# Antibody Fv design against an addiction module antidote protein

The target was an addiction module antidote protein from Alphaproteobacteria.

Target sequence: MSNKIELTTFDAVEAAKDPAVQIELLNMAWEDGNSEAITHALSVIAKARGMSATAEEAGITRPALYKALSEKGNPSLSSLLGIMRALGVKADFHLA

Starting Fv, with heavy (HC) and light (LC) chains each numbered sequentially: VH: QVQLQESGAEVMKPGASVKISCKATGYIPKSLYIEWMKQRPGGGLEYIGEIIIVKGTAYYNEKFKGKATFTADTSSNTAYMQLSSLTSEDSAVYYCARLVNYNKYWGQGTTLTVSS VL: DIELTQSPATLSVTPGDSVSLSCRASQSVYNGLHWYQQKSHEPPRLLIKYASTRDSGIPSRFSGSGSGTDFTLSINSVETEDFGMYFCGQDLTDHLTFGGGTKLEIK

The predicted pose of the binder on its target:
């Protein structure tokens, strides 16, 4: 590892500001069915759109939102749906 | 458009407890969130935690667990913070704030002086 | 916790000067960085939210820039009412954290 800023890592963080990238990450995580990937994708979206505003809309404290979407988070279904609603994202289902 | 009014200044002895209030008036949103901050003289702001008044749900910064206790009265839209086992390190100005567009609405502050 | 480091600690200027205040985060806060002004014996006042958006009623001489870890508050042509403390704060993690402040004082 060089002593310069890791350009690839920084670019990935900056790219997470793009709503299309955010939704793609969430869709990929949802298709995989990995809960940690889903909470991670939602955390990226919440950080990009505002943690305080998301928590208020979801009706939970800001720390609770952070914890629910953390690597070890396991939000209830109602919490997950409330967070998704607060972020303005919807799930569409179809038969595989 | 919400206004936050804190209780008046307090002078306390070490080992005592104090309860600071934060009353919301004006336009009261359905879910009123109150954050609490500590500011020592010449120092920056330190986050203590927050409470959702209507739910009573509270979160505490680990540093303040056992020191601060939050309660609320939904009928009066008032949040309370109790500080226990006071020491000189607790001397500070304590602010309540509402989380709308990141701490836009602040109480006037409550000065706490803990002296022997 | 995310540490916010403000520099300089003190700026001594004459009204009419233009200044820049720095806030550096220990890790990326994206644009979740906010700027506050605090005058003696007053609560903080929100100036800039989300790195660069002025709050309503804030004079246009205040501007914010930056993202990620490096943020700047600029005050173009300082006025006498601008002297006081300036803090940055972030709301991305479970603990809100604030910088130590920059004191803007008259020369």
């Amino acid at each position: 590892m060089s002593n310069k800023i890791e350009l690839t890592t920084f670019d990935a963080v900056e790219a997470a500001k793009d709503p299309a990238v955010q939704i793609e990450l969430l869709n990929m995580a949802w298709e995989d069915g990995n809960s940690e990937a889903i909470t991670h994708a939602l955390s990226v979206i919440a950080k990009a759109r505002g943690m305080s505003a998301t928590a208020e809309e979801a009706g939970i404290t800001r720390p609770a939102l952070y914890k629910a979407l953390s690597e070890k988070g396991n939000p209830s279904l109602s919490s997950l749906l409330g967070i998704m609603r607060a972020l303005g994202v919807k799930a569409d289902f179809h038969l595989a | 458009q919400v206004q936050l009014q804190e209780s008046g200044a307090e002078v306390m002895k070490p080992g005592a407890s104090v309860k600071i209030s934060c009353k919301a008036t004006g336009y009261i949103p359905k879910s009123l969130y109150i954050e609490w901050m500590k500011q020592r003289p010449g120092g920056g702001l330190e986050y203590i935690g927050e409470i959702i008044i209507v739910k009573g749900t509270a979160y505490y910064n680990e540093k303040f667990k056992g020191k601060a206790t939050f309660t609320a009265d939904t009928s009066s839209n008032t949040a309370y913070m109790q500080l226990s086992s006071l020491t000189s390190e607790d001397s500070a100005v304590y602010y309540c704030a509402r989380l709308v567009n990141y701490n836009k609405y602040w109480g006037q502050g409550t000065t706490l002086t803990v002296s022997s | 916790d995310i540490e916010l480091t403000q520099s300089p600690a003190t700026l001594s200027v004459t009204p009419g000067d233009s200044v820049s205040l720095s806030c550096r985060a220990s890790q990326s806060v994206y644009n979740g960085l906010h700027w506050y002004q605090q005058k003696s014996h007053e609560p903080p006042r929100l100036l800039i939210k989300y790195a660069s958006t002025r709050d309503s009623g804030i004079p246009s001489r205040f501007s914010g820039s930056g993202s990620g870890t490096d943020f700047t508050l600029s005050i173009n042509s300082v006025e006498t009412e601008d002297f006081g403390m300036y803090f940055c704060g972030q709301d991305l993690t479970d603990h809100l954290t604030f910088g130590g402040g920059t004191k803007l004082e008259i020369k």

Nothing was measured; all structures and effects on binding were computed predictions.

## 1. HC p.Lys104Arg

Judged against the starting baseline, HC p.Lys104Arg was predicted to confer greatly improved binding. In CDR-H3, the lysine had made no lasting contact, whereas the arginine hydrogen-bonded to target Ser52, despite lying near the like charge of target Arg62. HC Glu35 gained a salt bridge to that target arginine and HC Tyr102 met target Ala53, while HC Arg98 lost its salt bridge to target Glu56. The new polar contacts probably outweighed the costs, and this candidate became the baseline.

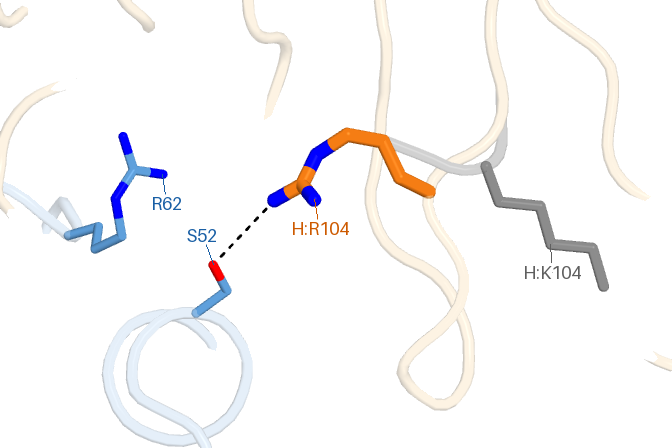
HC p.Lys104Arg, with the old side chain in gray, the new one in orange, and target Ser52 and Arg62 in blue. In every panel, a dashed line is a polar contact in that particular model; only those that persist from model to model count as bonds in the text.

## 2. HC p.Ile52Asn

The predicted effect of HC p.Ile52Asn on binding, relative to the baseline, was a reduction. The CDR-H2 isoleucine had rested against target Ile60 and Thr61, and asparagine held neither. HC Tyr33 picked up contacts with target Gly59 and Thr61, but HC Glu50 lost its hydrogen bond to the backbone of target Arg62. This target loop seemed to suit a branched hydrocarbon better than a polar amide, and isoleucine stayed.

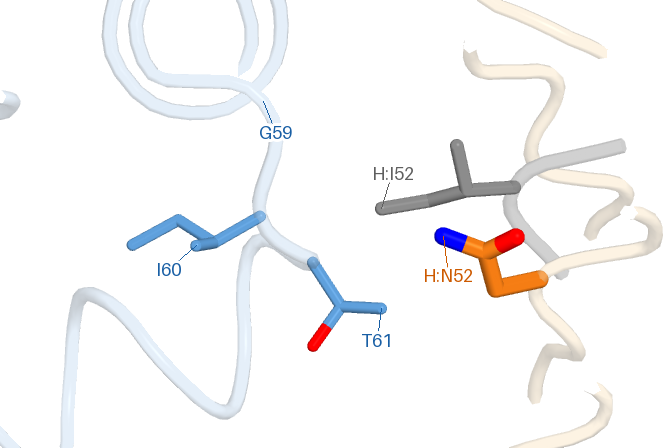
HC p.Ile52Asn beside target Gly59, Ile60 and Thr61.

## 3. HC p.Ser31Tyr/p.Ala58Ile/p.Leu99Phe

The HC p.Ser31Tyr/p.Ala58Ile/p.Leu99Phe variant was modelled as a stronger binder than the baseline. In CDR-H1, HC Ser31 had only grazed target Glu56, while the larger tyrosine lay against target Gly59. In CDR-H3, HC Phe99 kept the leucine's contacts with target Ser52 and Ala53 and extended to Glu56. HC position 58 had no steady partner before or after, although neighbouring HC Thr57 now met target Thr61.

The aromatic rings may have covered more of the target, but no change was tested alone. All three entered the baseline.

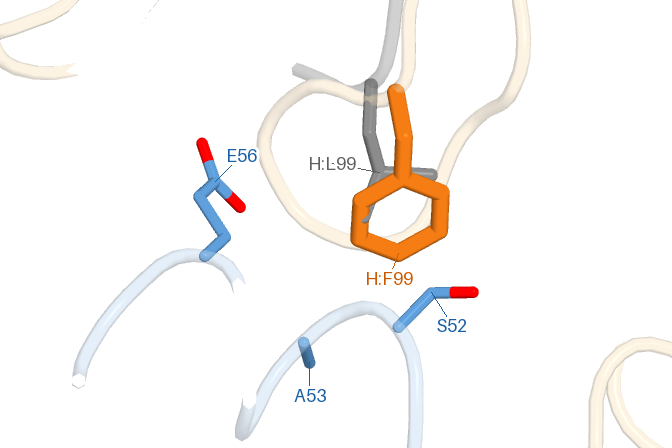
HC p.Leu99Phe with target Ser52, Ala53 and Glu56.

## 4. HC p.Phe99Tyr and LC p.Tyr30Phe/p.Leu92Ile

Compared with the baseline, HC p.Phe99Tyr with LC p.Tyr30Phe/p.Leu92Ile conferred essentially no change in predicted binding. HC Tyr99 kept the ring's contacts and added a hydrogen bond to the backbone of target Ala53. In CDR-L1, LC Phe30 covered target Ala12, Val13, Ala16 and Lys47 just as tyrosine had. In CDR-L3, LC Ile92 retained target Lys47 but lost Met51. These conservative changes may each have been minor or may have cancelled out, and none was kept.

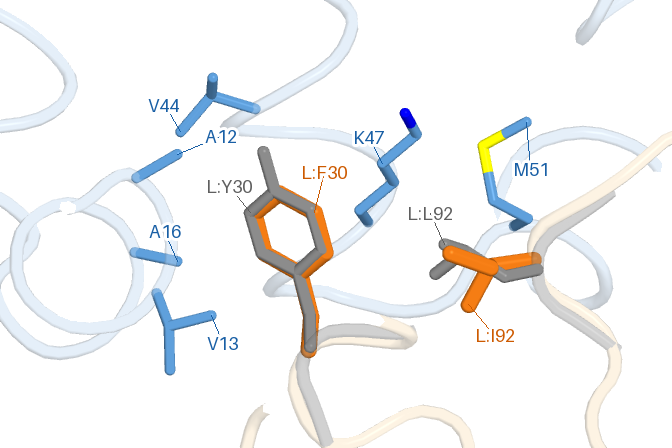
LC p.Tyr30Phe/p.Leu92Ile among target Ala12, Val13, Ala16, Val44, Lys47 and Met51.

## 5. HC p.Tyr33Leu

The computed effect of HC p.Tyr33Leu on binding was roughly neutral against the baseline. The CDR-H1 tyrosine had hydrogen-bonded to the backbone of target Ala55 and Ile60 and leaned on Glu56 and Ile60. Leucine kept only the contact with target Glu56, and HC Thr57 parted from target Thr61. The contacts did not explain why these losses cost so little. Tyrosine was retained.

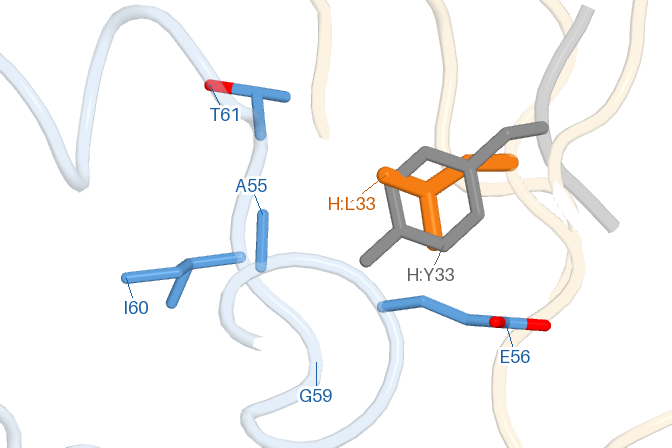
HC p.Tyr33Leu with target Ala55, Glu56, Gly59, Ile60 and Thr61.

## 6. LC p.Ser28Ala

The LC p.Ser28Ala variant was predicted to bind much like the baseline. The CDR-L1 serine had merely brushed target Val13, and alanine made no persistent contact. A hydroxyl at this edge of the interface apparently contributed little. The baseline stood.

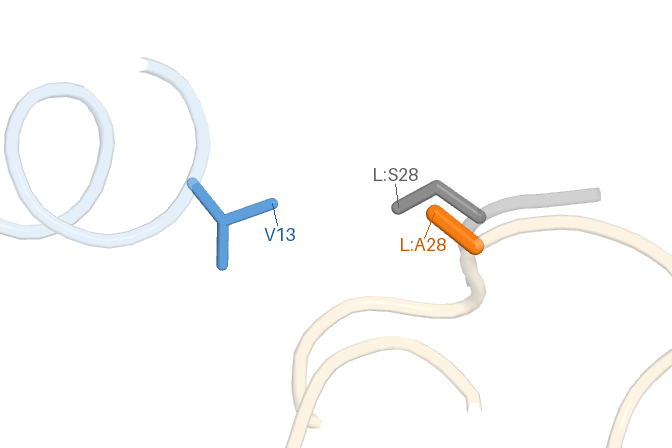
LC p.Ser28Ala near target Val13.

## 7. LC p.Asp94Gly

Judged against the baseline, LC p.Asp94Gly conferred sharply diminished binding in the prediction. The CDR-L3 aspartate had sat against target Pro63 and Tyr66, with its backbone hydrogen-bonded to target Arg62. Glycine only skimmed target Arg62 and Pro63. LC Thr93 also lost its backbone bond to target Arg62, and HC Glu50 lost contact with target Pro63.

New contacts from HC Tyr59 to target Thr61 and from HC Tyr102 to the backbone of target Arg49 did not compensate. Glycine may have loosened the loop that presented its backbone to the target, and the change was dropped.

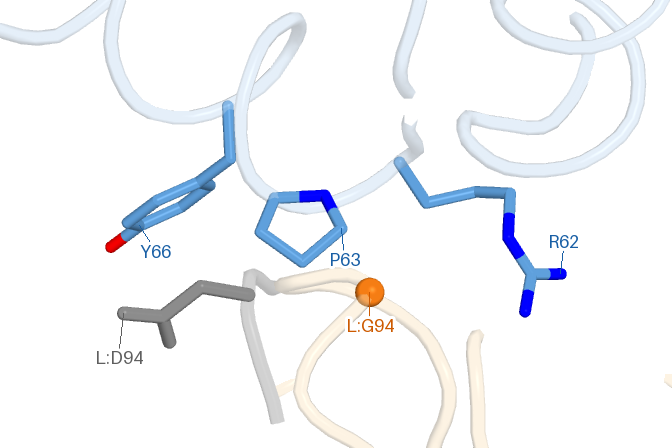
LC p.Asp94Gly with target Arg62, Pro63 and Tyr66.

## 8. LC p.Leu96Trp

The expected effect of LC p.Leu96Trp was a large reduction in binding from the baseline. The CDR-L3 leucine had lain against target Arg62, but with tryptophan the complex could not be modelled reliably, leaving its contacts unknown. The indole was plausibly too bulky for the space beside that arginine. Leucine stayed.

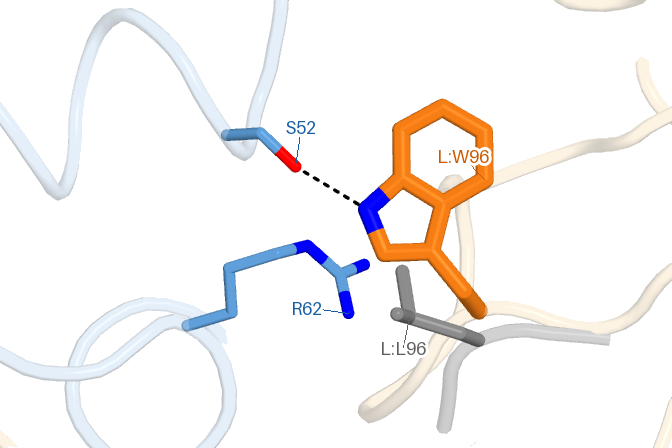
LC p.Leu96Trp with target Ser52 and Arg62.

## 9. HC p.Tyr59Glu/p.Tyr102Trp and LC p.Thr93Pro

The variant combining HC p.Tyr59Glu/p.Tyr102Trp with LC p.Thr93Pro was predicted to be a far weaker binder than the baseline. Previously, HC Tyr59 had contacted target Pro63, HC Tyr102 had met target Ala53, and LC Thr93 had touched target Tyr66 while bonding to Arg62 through its own backbone. The candidate had no dependable placement on the target. Added charge, extra bulk or proline's backbone constraint could each have been responsible, and all three changes were discarded.

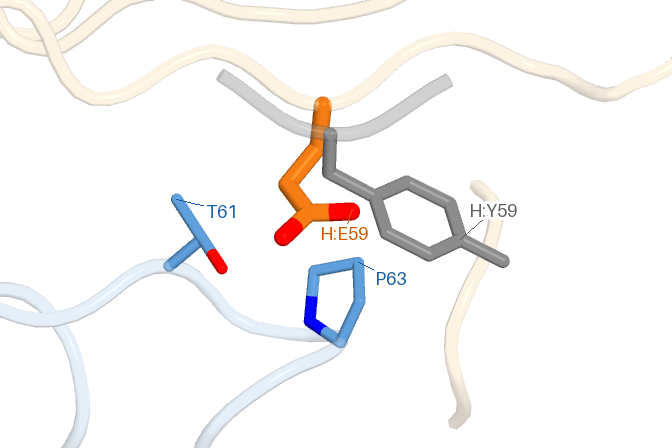
HC p.Tyr59Glu with target Thr61 and Pro63.

## 10. LC p.Leu92Val

Relative to the baseline, LC p.Leu92Val was computed to confer improved binding. Leucine had contacted target Lys47 and Met51, whereas valine reached only Lys47, so the contacts alone did not account for the gain. A compact, beta-branched residue may have fitted CDR-L3 better; the similarly branched isoleucine had been tried only alongside other changes, in a neutral candidate. Valine joined the baseline.

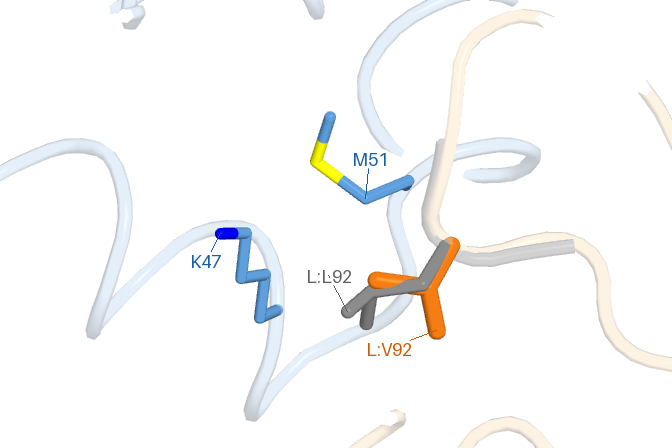
LC p.Leu92Val beside target Lys47 and Met51.

## 11. HC p.Tyr102Ile and LC p.Ser28Asn/p.Thr93Val

The modelled effect of HC p.Tyr102Ile with LC p.Ser28Asn/p.Thr93Val was a steep reduction in binding against the baseline. HC Ile102 lost the tyrosine's contact with target Ala53, and LC Asn28 lost the serine's faint touch on target Val13. LC Val93 preserved the threonine's contacts with target Arg62 and Tyr66.

Elsewhere, HC Glu50 lost a salt bridge to target Arg62, and LC Tyr30 withdrew from target Ala12 and Ala16. The losses spanned both chains and could not be assigned to one change. The candidate was set aside.

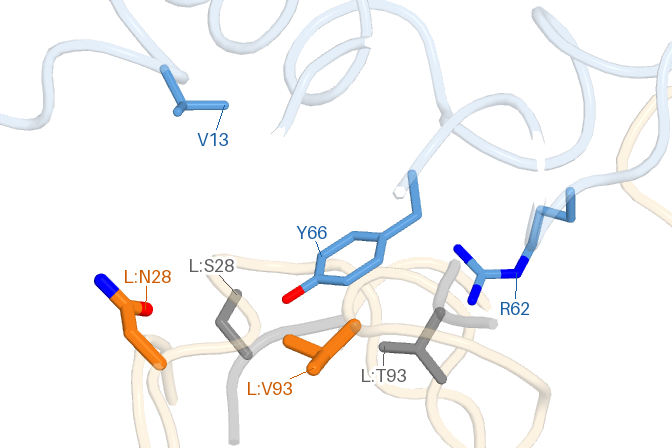
LC p.Ser28Asn/p.Thr93Val with target Val13, Arg62 and Tyr66.

## 12. LC p.Tyr50Gln

The LC p.Tyr50Gln variant was about equal to the baseline in predicted binding. The CDR-L2 tyrosine had only just reached target Gly50, and glutamine made similarly glancing contacts along target Lys47, Ala48, Arg49 and Gly50. HC Phe99 regained a contact with target Glu56 that had lapsed in the baseline. Neither side chain at LC position 50 appeared firmly engaged, and tyrosine remained.

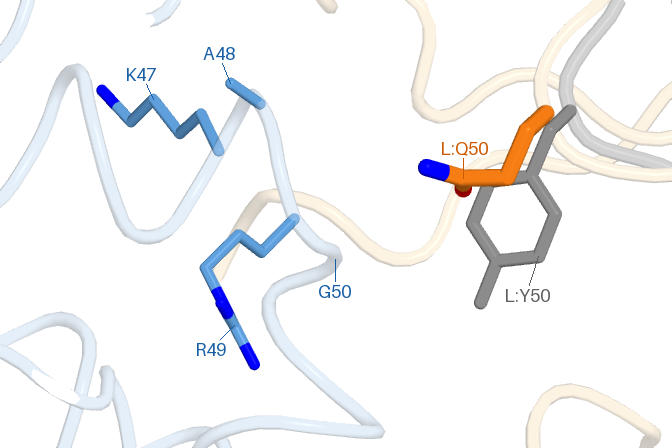
LC p.Tyr50Gln alongside target Lys47, Ala48, Arg49 and Gly50.

## 13. HC p.Phe99Asn and LC p.Val92Leu/p.Leu96Met

Against the baseline, HC p.Phe99Asn with LC p.Val92Leu/p.Leu96Met was predicted to confer greatly diminished binding. HC Phe99 had covered target Ser52 and Ala53, LC Val92 had met target Lys47, and LC Leu96 had flanked target Arg62. No trustworthy arrangement emerged for the new complex. Restoring LC Leu92 undid an earlier gain, but that residue had been present in well-defined complexes, so the lost ring or the more flexible methionine probably contributed. None was adopted.

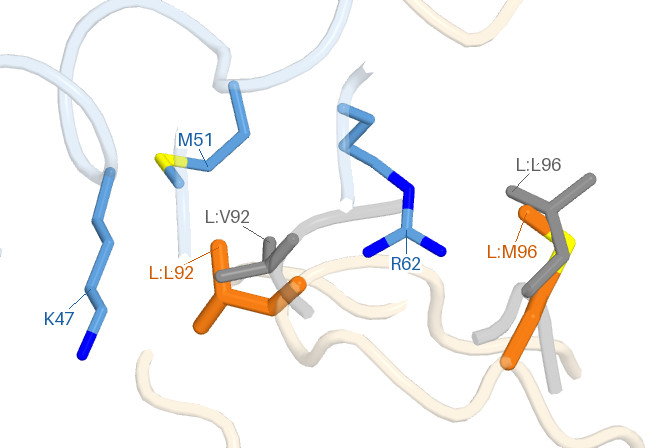
LC p.Val92Leu/p.Leu96Met with target Lys47, Met51 and Arg62.

## 14. HC p.Glu50Arg and LC p.Ser28Val/p.Tyr50Glu

The effect of HC p.Glu50Arg with LC p.Ser28Val/p.Tyr50Glu on computed binding was a large drop from the baseline. In CDR-H2, HC Glu50 had touched target Thr61 and Pro63 and held Arg62 by both a salt bridge and a bond to its backbone. The two LC residues had been marginal contacts. The variant's position on the target was uncertain. Reversing the charge beside target Arg62 was the likeliest cause, though it was not isolated, and the baseline was kept.

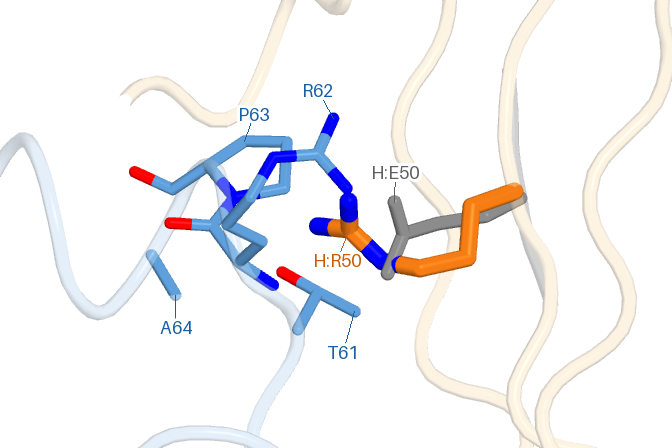
HC p.Glu50Arg, overlaid on the earlier design's pose, with target Thr61, Arg62, Pro63 and Ala64.

## 15. HC p.Tyr59Leu

The HC p.Tyr59Leu variant was predicted to be a much weaker binder than the baseline. Leucine still touched target Pro63, and LC Tyr50 settled onto target Gly50, but HC Glu50 lost its contact with target Thr61 and its bond to the backbone of target Arg62. The ring at HC position 59 may therefore have helped align CDR-H2 with the target. The change was not kept.

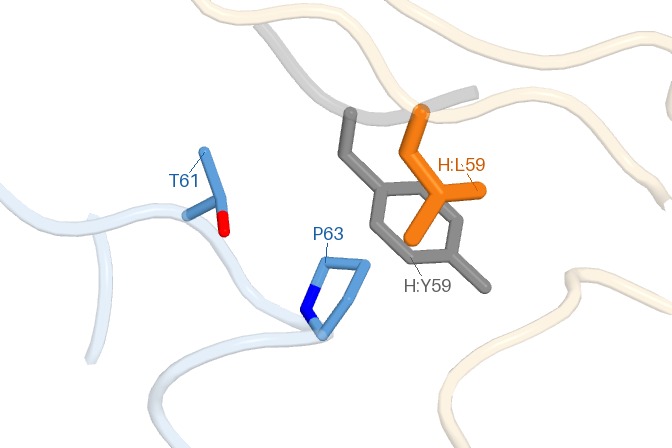
HC p.Tyr59Leu beside target Thr61 and Pro63.

## Final design

The best design was candidate 10, carrying HC p.Ser31Tyr/p.Ala58Ile/p.Leu99Phe/p.Lys104Arg and LC p.Leu92Val. It was predicted to bind far better than the starting Fv, with a confidently modelled interface.

Final sequence: VH: QVQLQESGAEVMKPGASVKISCKATGYIPKYLYIEWMKQRPGGGLEYIGEIIIVKGTIYYNEKFKGKATFTADTSSNTAYMQLSSLTSEDSAVYYCARFVNYNRYWGQGTTLTVSS VL: DIELTQSPATLSVTPGDSVSLSCRASQSVYNGLHWYQQKSHEPPRLLIKYASTRDSGIPSRFSGSGSGTDFTLSINSVETEDFGMYFCGQDVTDHLTFGGGTKLEIK

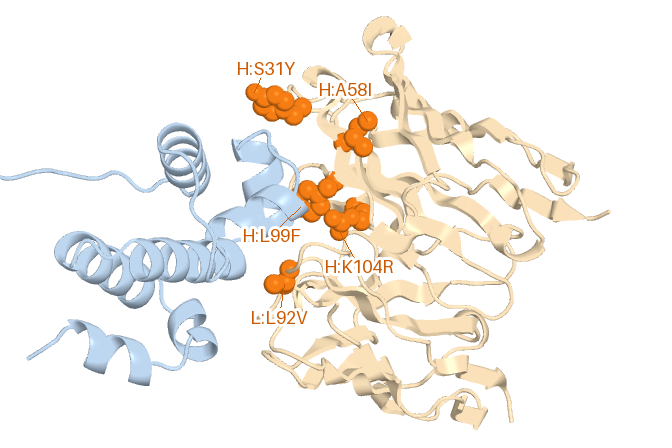
The final complex, with the target in pale blue, the binder in pale orange and side chains that differ from the start as orange spheres.

## What the target wanted from a binder

The predictions favored surrounding target Arg62 with acidic side chains at HC positions 35 and 50, leucine at LC position 96, and the backbone of LC Thr93 and Asp94. Nearby, they preferred hydrophobic HC Ile52 against target Ile60 and Thr61, and aromatic HC Tyr59 against target Pro63.

They also favored HC Arg104, which joined LC Asp91 in hydrogen-bonding to target Ser52, and compact LC Val92 against target Lys47. Aromatic residues at HC positions 31, 99 and 102 covered target Gly59, Ser52 and Ala53, although support for them came only from combined changes. HC position 33 and LC positions 28 and 50 tolerated the single changes tried.

The predictions argued against a small polar residue at HC position 52, leucine at HC position 59, glycine at LC position 94 and a bulky ring at LC position 96. Less directly, they also argued against a positive charge at HC position 50.